Designing a minibinder for a PTS EIIA domain

The target is a PTS EIIA type-1 domain-containing protein from an unclassified member of the Bacillota, and the sequence used may be just one domain of it.

Target sequence: MHDDTSKTQILTSPVTGRAAGLGETPDTYFASGLMGSGAVLFPQEGRLLAPCDAVVNFVFPKKYALGLRTREGLEVVLQVGIGSNQMDSRCFQPLVDCGCQVRQGQELLRFDLEAMQQAGILTATPLVVNRSPQQVHPLALGNLEAGSALLEVTL

The starting binder is an 86-residue helical protein: MKKEEVKEKLKKLIEKGKEKFKNIENVDSEKVAEKAVKKLEGVDGEKISKKFEEAMGEYIFALFFFSGKNLEEKILKLFDIFKKEN

The two are predicted to dock like this:
Amino acid sequence: MHDDTSKTQILTSPVTGRAAGLGETPDTYFASGLMGSGAVLFPQEGRLLAPCDAVVNFVFPKKYALGLRTREGLEVVLQVGIGSNQMDSRCFQPLVDCGCQVRQGQELLRFDLEAMQQAGILTATPLVVNRSPQQVHPLALGNLEAGSALLEVTL
Amino acid sequence: MKKEEVKEKLKKLIEKGKEKFKNIENVDSEKVAEKAVKKLEGVDGEKISKKFEEAMGEYIFALFFFSGKNLEEKILKLFDIFKKEN
Repeated sequence: MHDDTSKTQILTSPVTGRAAGLGETPDTYFASGLMGSGAVLFPQEGRLLAPCDAVVNFVFPKKYALGLRTREGLEVVLQVGIGSNQMDSRCFQPLVDCGCQVRQGQELLRFDLEAMQQAGILTATPLVVNRSPQQVHPLALGNLEAGSALLEVTL
Repeated sequence: MKKEEVKEKLKKLIEKGKEKFKNIENVDSEKVAEKAVKKLEGVDGEKISKKFEEAMGEYIFALFFFSGKNLEEKILKLFDIFKKEN
């Protein structure tokens, strides 16, 4: 995966589903880039995989979001859904905790996709990083399997 | 909600973030909160209160996680969006 001389990182899709540009996020704060640059995923399955090797820096109190930090200092936030702070936290079952090291493709979180849909919670899942839009290049959009190459990030 | 109440809540949230996230830049929470509230001149106080509570509940951890040297800038941009959406 890593070239010791490389200045880029490849992030893989954390879900099986449709990938789109971040501006398609049904939420002004993500879509505007305020929360970082990246992509939005529309999951078809309730599993969230690590997009890269990283340490888990935080898990949100209600478990729907978490932050990762790579060895290279890239920071990644994954948030399952928009308005998810309204869901019962049992909808989201993390498999990792703050301080864990994770590998690309490792399952981070299970979530009840059907329960979210029944509650009227949008399941759009932004993946954002602490880099400018010019440093973040989509490698693929549209229907992806979890683990497929998604973004190339210039460090 | 009065502007002073928004300012005080924001100041407290910044301080809580600084306690929880060790990577947060050393910002003057009073000065940042004052600048942020200044962006809300002319906006309905009831609408500010609702939007503020929703945004803080949904987005604050991401803002603090990415905060490094950009926390003040991101908070001020958040308030720019508050104003434009009201």

The site includes a helical stretch of the target bearing Thr28, Tyr29 and Phe30, flanked by loop residues Asp27, Leu34 and Met35. Strands contribute Asn57, Phe58, Glu75, Val77 and Val129, and other loops add Phe60, Tyr64 and Asn130. The binder meets this surface mainly through its fourth and fifth helices.

Every structure and every change in binding described here is computed, not measured. Each mutant is made from, and compared with, the best design so far, called the working design.

Mutant 1. Leucine goes in place of the binder's Glu85, a helix 5 residue that rests against target Thr28 and hydrogen-bonds to it. Predicted affinity is about the same, and the edit is not kept. Leucine still touches Thr28 but cannot form the hydrogen bond, which suggests that the bond is dispensable or that nonpolar contact makes up for it.

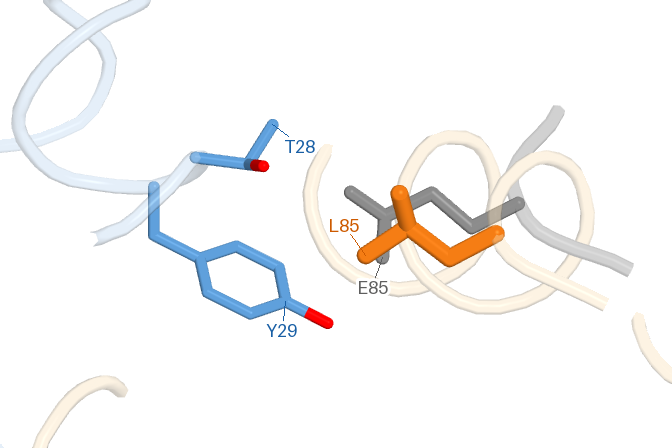
Leucine in place of binder Glu85 beside target Thr28 and Tyr29, with the old side chain gray, the new one orange and target residues blue. Throughout, dashed lines are the polar contacts of just the one model drawn; some don't hold up in repeat predictions, and the text doesn't count them.

Mutant 2. Helix 4 receives tyrosine in place of Glu58 and glutamate in place of Tyr59. The original Glu58 hydrogen-bonds to target Gln79 and the backbone of Gly83, while Tyr59 hydrogen-bonds to target Asp27 and lies against Tyr29, Phe30 and Met35. The pair is computed to be roughly neutral, so the working design stands. The binder shifts: its new Tyr58 meets target Tyr29 and Gly83, its Glu59 meets target Phe60, and its Ile60 reaches target Tyr29 and Met35. The new contacts may offset the lost ones, but the effects of the two edits cannot be separated.

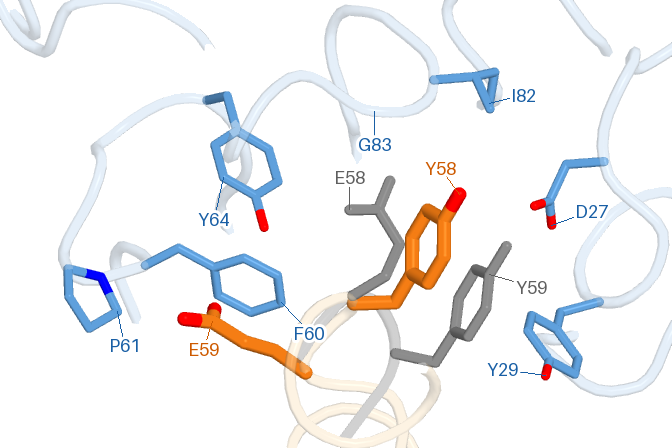
Tyrosine in place of binder Glu58 and glutamate in place of Tyr59, among target residues including Asp27, Tyr29, Phe60 and Gly83.

Mutant 3. Aspartate goes in place of Lys77, which leans on target Leu34 from binder helix 5. The edit is predicted to be harmless but brings no gain and is set aside. The short aspartate only grazes Leu34, so neither that contact nor the positive charge seems to matter much here.

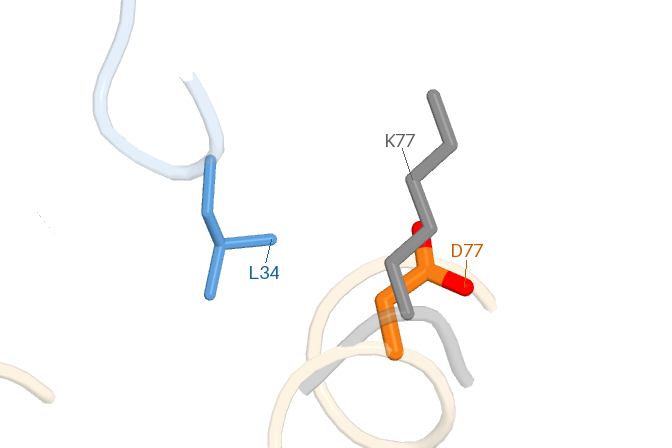
Aspartate in place of binder Lys77, next to target Leu34.

Mutant 4. The next edit is aspartate in place of the binder's Leu78, which sits against target Tyr29 and Leu34. This mutant is predicted to bind more weakly and is dropped. Its position on the target cannot be modelled with confidence, so its contacts are uncertain. A plausible explanation is that a charged carboxylate is costly to bury between an aromatic ring and a leucine.

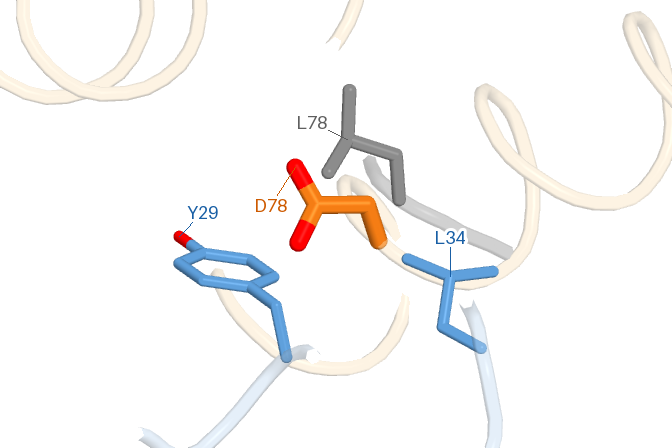
Aspartate in place of binder Leu78 near target Tyr29 and Leu34, with the mutant laid onto the earlier design's pose.

Mutant 5. Alanine goes in place of Phe65 in binder helix 4, where the ring touches target Asn57, Phe58, Gly67, Glu75 and Val77. Predicted affinity is higher, and this becomes the working design. Alanine touches only target Phe58, but the backbone of the binder's neighboring Phe66 gains a hydrogen bond to target Glu75. Binder Glu58 also moves against target Phe60 and gives up its bond to Gly83. The ring may have been too bulky to let the helix settle, a reminder that a residue with many contacts does not necessarily fit well.

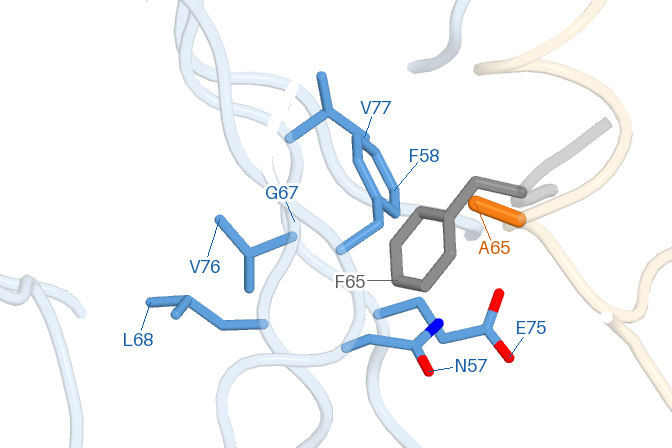
Alanine in place of binder Phe65, with target residues including Asn57, Phe58, Gly67, Glu75 and Val77.

Mutant 6. Lysine goes in place of the binder's new Ala65, whose methyl group touches target Phe58. The edit is predicted to impair binding, so alanine stays. Lysine keeps that contact and hydrogen-bonds to the backbone of target Asn57. However, binder Phe66 loses its backbone bond to target Glu75, and binder Phe61 leaves target Phe58. A long side chain again appears to disturb the seating of the helix.

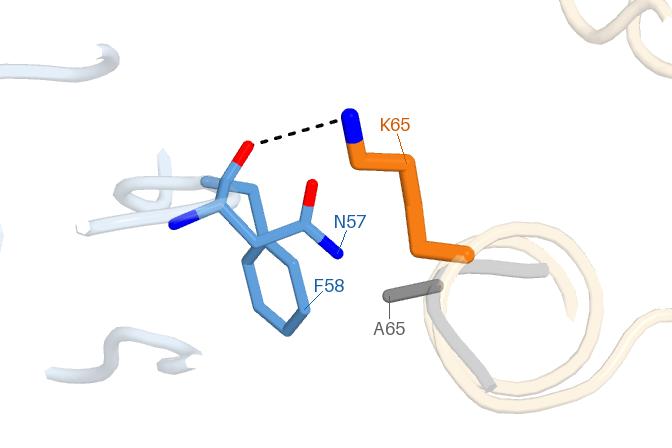
Lysine in place of binder Ala65, beside target Asn57 and Phe58.

Mutant 7. Glutamate in place of binder Tyr59 is now tried alone. The tyrosine hydrogen-bonds to target Asp27 and covers Tyr29, Phe30 and Met35. The change is computed to be unfavorable and is not carried forward. Glutamate lies instead against target Phe60, Pro61 and Tyr64, hydrogen-bonding to Tyr64 and the backbone of Lys62. Repulsion from Asp27 probably helps drive it off the original patch. In mutant 2, the accompanying Tyr58 and the shifted pose may have masked this cost.

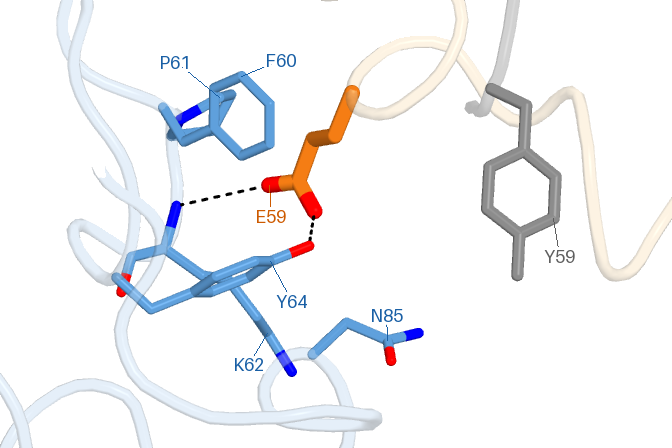
Glutamate in place of binder Tyr59 near target Phe60, Pro61, Lys62 and Tyr64, with the old binder laid onto the new pose.

Mutant 8. Helix 5 of the binder receives alanine in place of Ile81, which contacts target Thr28 and Tyr29. Predicted affinity is lower, and isoleucine is retained. Alanine reaches Tyr29 but not Thr28, and binder Lys74 loses touch with target Leu34. Unlike position 65, this one seems to need nonpolar bulk to span the gap.

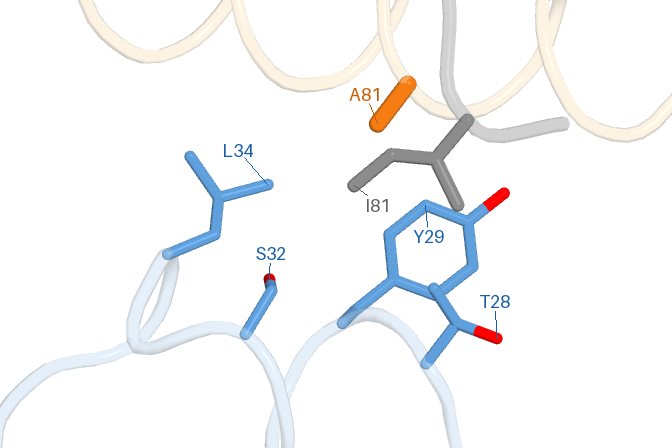
Alanine in place of binder Ile81, with target Thr28, Tyr29, Ser32 and Leu34.

Mutant 9. Leucine goes in place of the binder's Phe66, which contacts target Met35, Glu75, Val77, Val128 and Asn130 and bonds to Glu75 through its backbone. The mutant is predicted to bind more tightly and becomes the working design. Leucine lies against target Glu75, Val77, Val129 and Asn130, without the backbone bond. The contacts alone do not explain the gain, though a smaller, branched side chain may fit this valine-lined surface better than a flat ring.

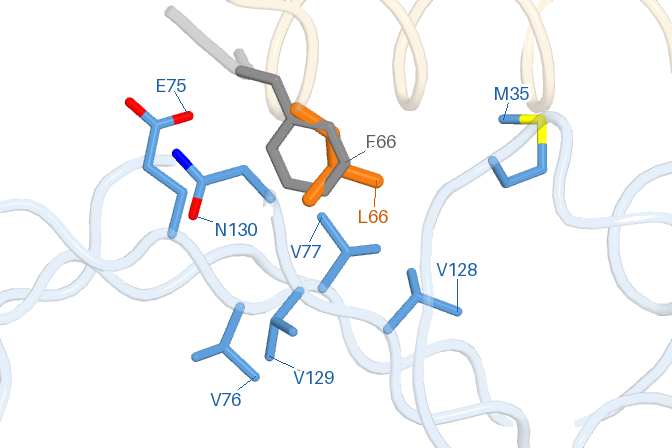
Leucine in place of binder Phe66, among target residues including Met35, Glu75, Val77, Val129 and Asn130.

Mutant 10. With Leu66 present, phenylalanine goes in place of binder Ala65, which touches target Phe58. The reversal is predicted to be harmful, and alanine remains. The ring contacts target Asn57, Gly67, Leu68, Glu75 and Val77. Binder Glu58 swings from target Phe60 and Tyr64 back to Gln79 and Gly83, and binder Glu54 loses a backbone bond to target Asn85. This supports the inference that bulk at position 65 changes how the whole helix sits.

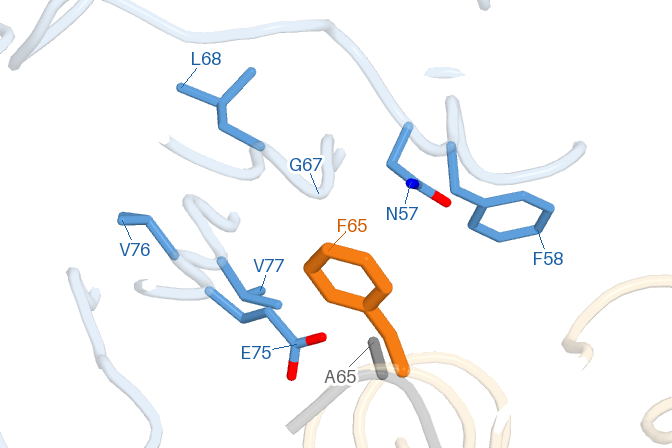
Phenylalanine in place of binder Ala65, with target residues including Asn57, Phe58, Leu68, Glu75 and Val77.

Mutant 11. Aspartate goes in place of binder Glu85, the hydrogen-bond partner of target Thr28. Predicted affinity falls, and the edit is discarded. The bond to Thr28 survives, while binder Leu66 loses contact with target Asn130, which hardly accounts for the result. Since leucine was tolerated here, aspartate's weaker tendency to form a helix may be responsible.

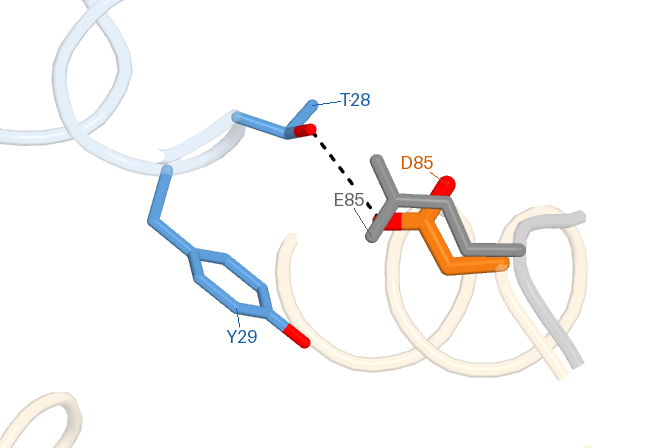
Aspartate in place of binder Glu85, near target Thr28 and Tyr29.

Mutant 12. Arginine goes in place of Phe82, a residue of binder helix 5 that only brushes target Tyr29. The mutant is predicted to bind much more weakly and is rejected. Arginine is just as peripheral. Binder Ile81 loses target Thr28, and the backbone of binder Leu78 gains a bond to target Tyr29, but such small changes do not explain so large an effect. Phe82 may support the binder's own core and so hold helix 5 in position.

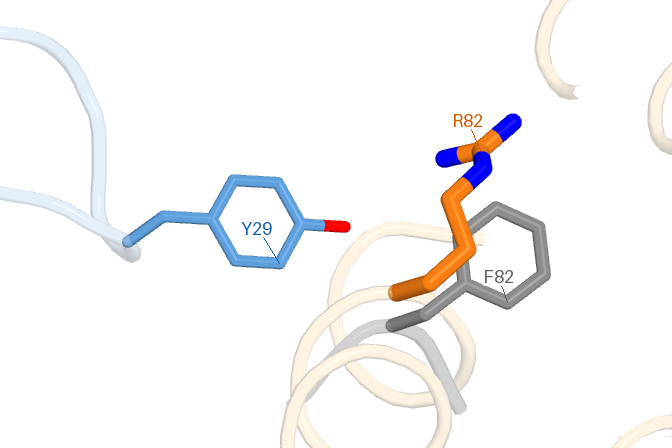
Arginine in place of binder Phe82, near target Tyr29.

Mutant 13. The binder receives arginine in place of Leu78, its contact with target Tyr29 and Leu34. This is computed to be strongly unfavorable, so leucine stays. Arginine touches Tyr29 and bonds to it through the backbone, but abandons Leu34. The hydrogen bonds from binder Tyr59 to target Asp27 and from binder Glu54 to target Asn85 also disappear. Both charges have now fared poorly here, implying a need for a nonpolar side chain.

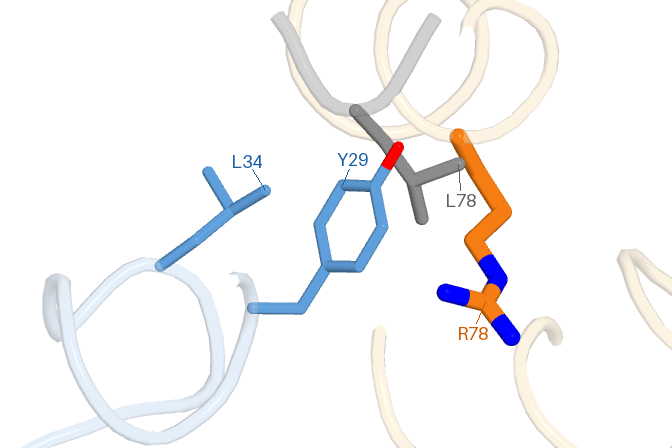
Arginine in place of binder Leu78, with target Tyr29 and Leu34.

Mutant 14. Alanine goes in place of Glu54 in binder helix 3, whose backbone hydrogen-bonds to target Asn85. Predicted affinity is essentially unchanged, and the working design keeps glutamate. Alanine makes the same bond, presumably because a main-chain interaction asks little of the side chain.

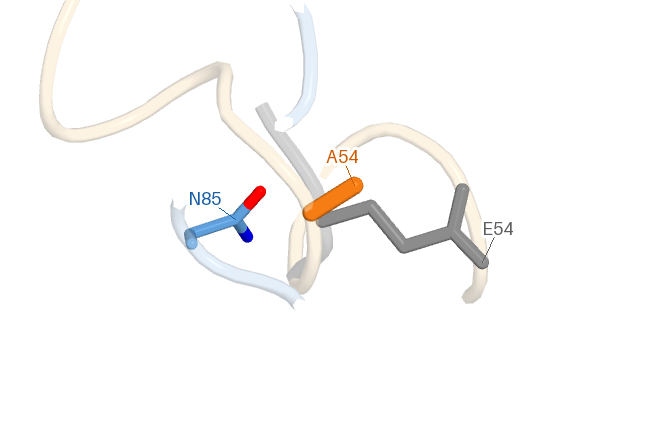
Alanine in place of binder Glu54, beside target Asn85.

Mutant 15. Binder helix 4 receives aspartate in place of Glu58 and lysine in place of Tyr59. Glu58 touches target Phe60 and hydrogen-bonds to Tyr64, while Tyr59 bonds to target Asp27 and rests on Tyr29, Phe30 and Met35. Together the edits are predicted to improve binding, and both are kept. Asp58 preserves the Phe60 contact and the Tyr64 bond. Lys59 lays its hydrocarbon stem across target Tyr29, Phe30 and Met35 and forms a salt bridge with Asp27. That charge pairing fits the result of mutant 7, but neither edit is tested alone, so the credit belongs to the pair.

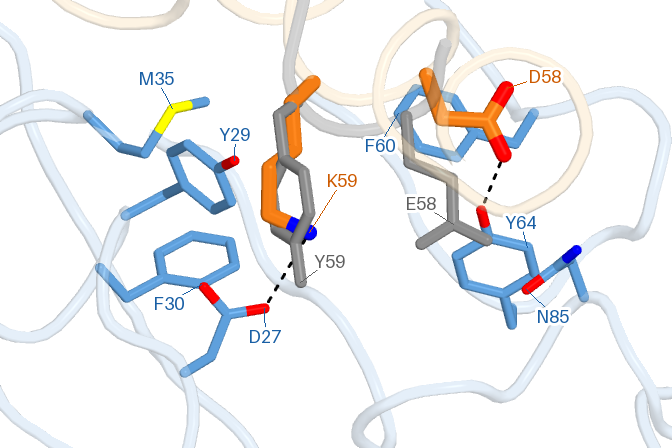
Aspartate in place of binder Glu58 and lysine in place of Tyr59, with target residues including Asp27, Tyr29, Phe30, Met35, Phe60 and Tyr64.

Mutant 15 is the best design overall, carrying Asp58, Lys59, Ala65 and Leu66. It is predicted to bind much more tightly than the starting design, and its interface is modelled with confidence.

Final sequence: MKKEEVKEKLKKLIEKGKEKFKNIENVDSEKVAEKAVKKLEGVDGEKISKKFEEAMGDKIFALFALSGKNLEEKILKLFDIFKKEN

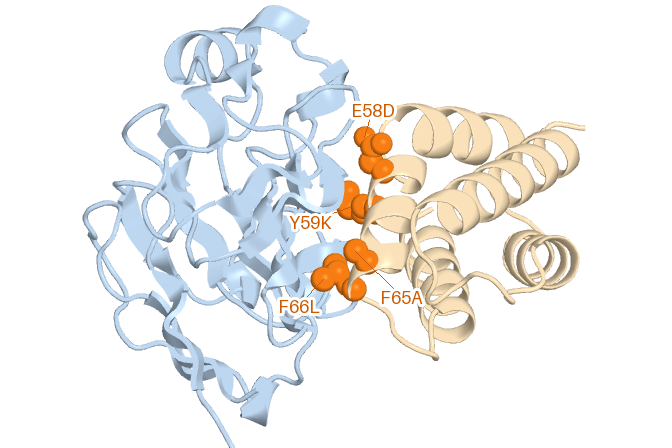
The final complex, with the target pale blue, the binder pale orange and the side chains that differ from the start as orange spheres.

For this target, the predictions favor a binder whose helix 4 has a small residue at position 65, facing target Phe58, and leucine over phenylalanine at 66, against target Val77 and Val129. They favor lysine at binder position 59, beside target Asp27 and its hydrophobic neighbors, together with aspartate at 58, bonded to target Tyr64. On binder helix 5, they favor nonpolar Leu78 and Ile81 covering target Thr28, Tyr29 and Leu34, with Phe82 retained alongside. Binder positions 54 and 77 look tolerant, and 85 accepts glutamate or leucine. The binder edits predicted to be worth avoiding are bulk at 65, glutamate alone at 59, either charge at 78, alanine at 81, arginine at 82 and aspartate at 85.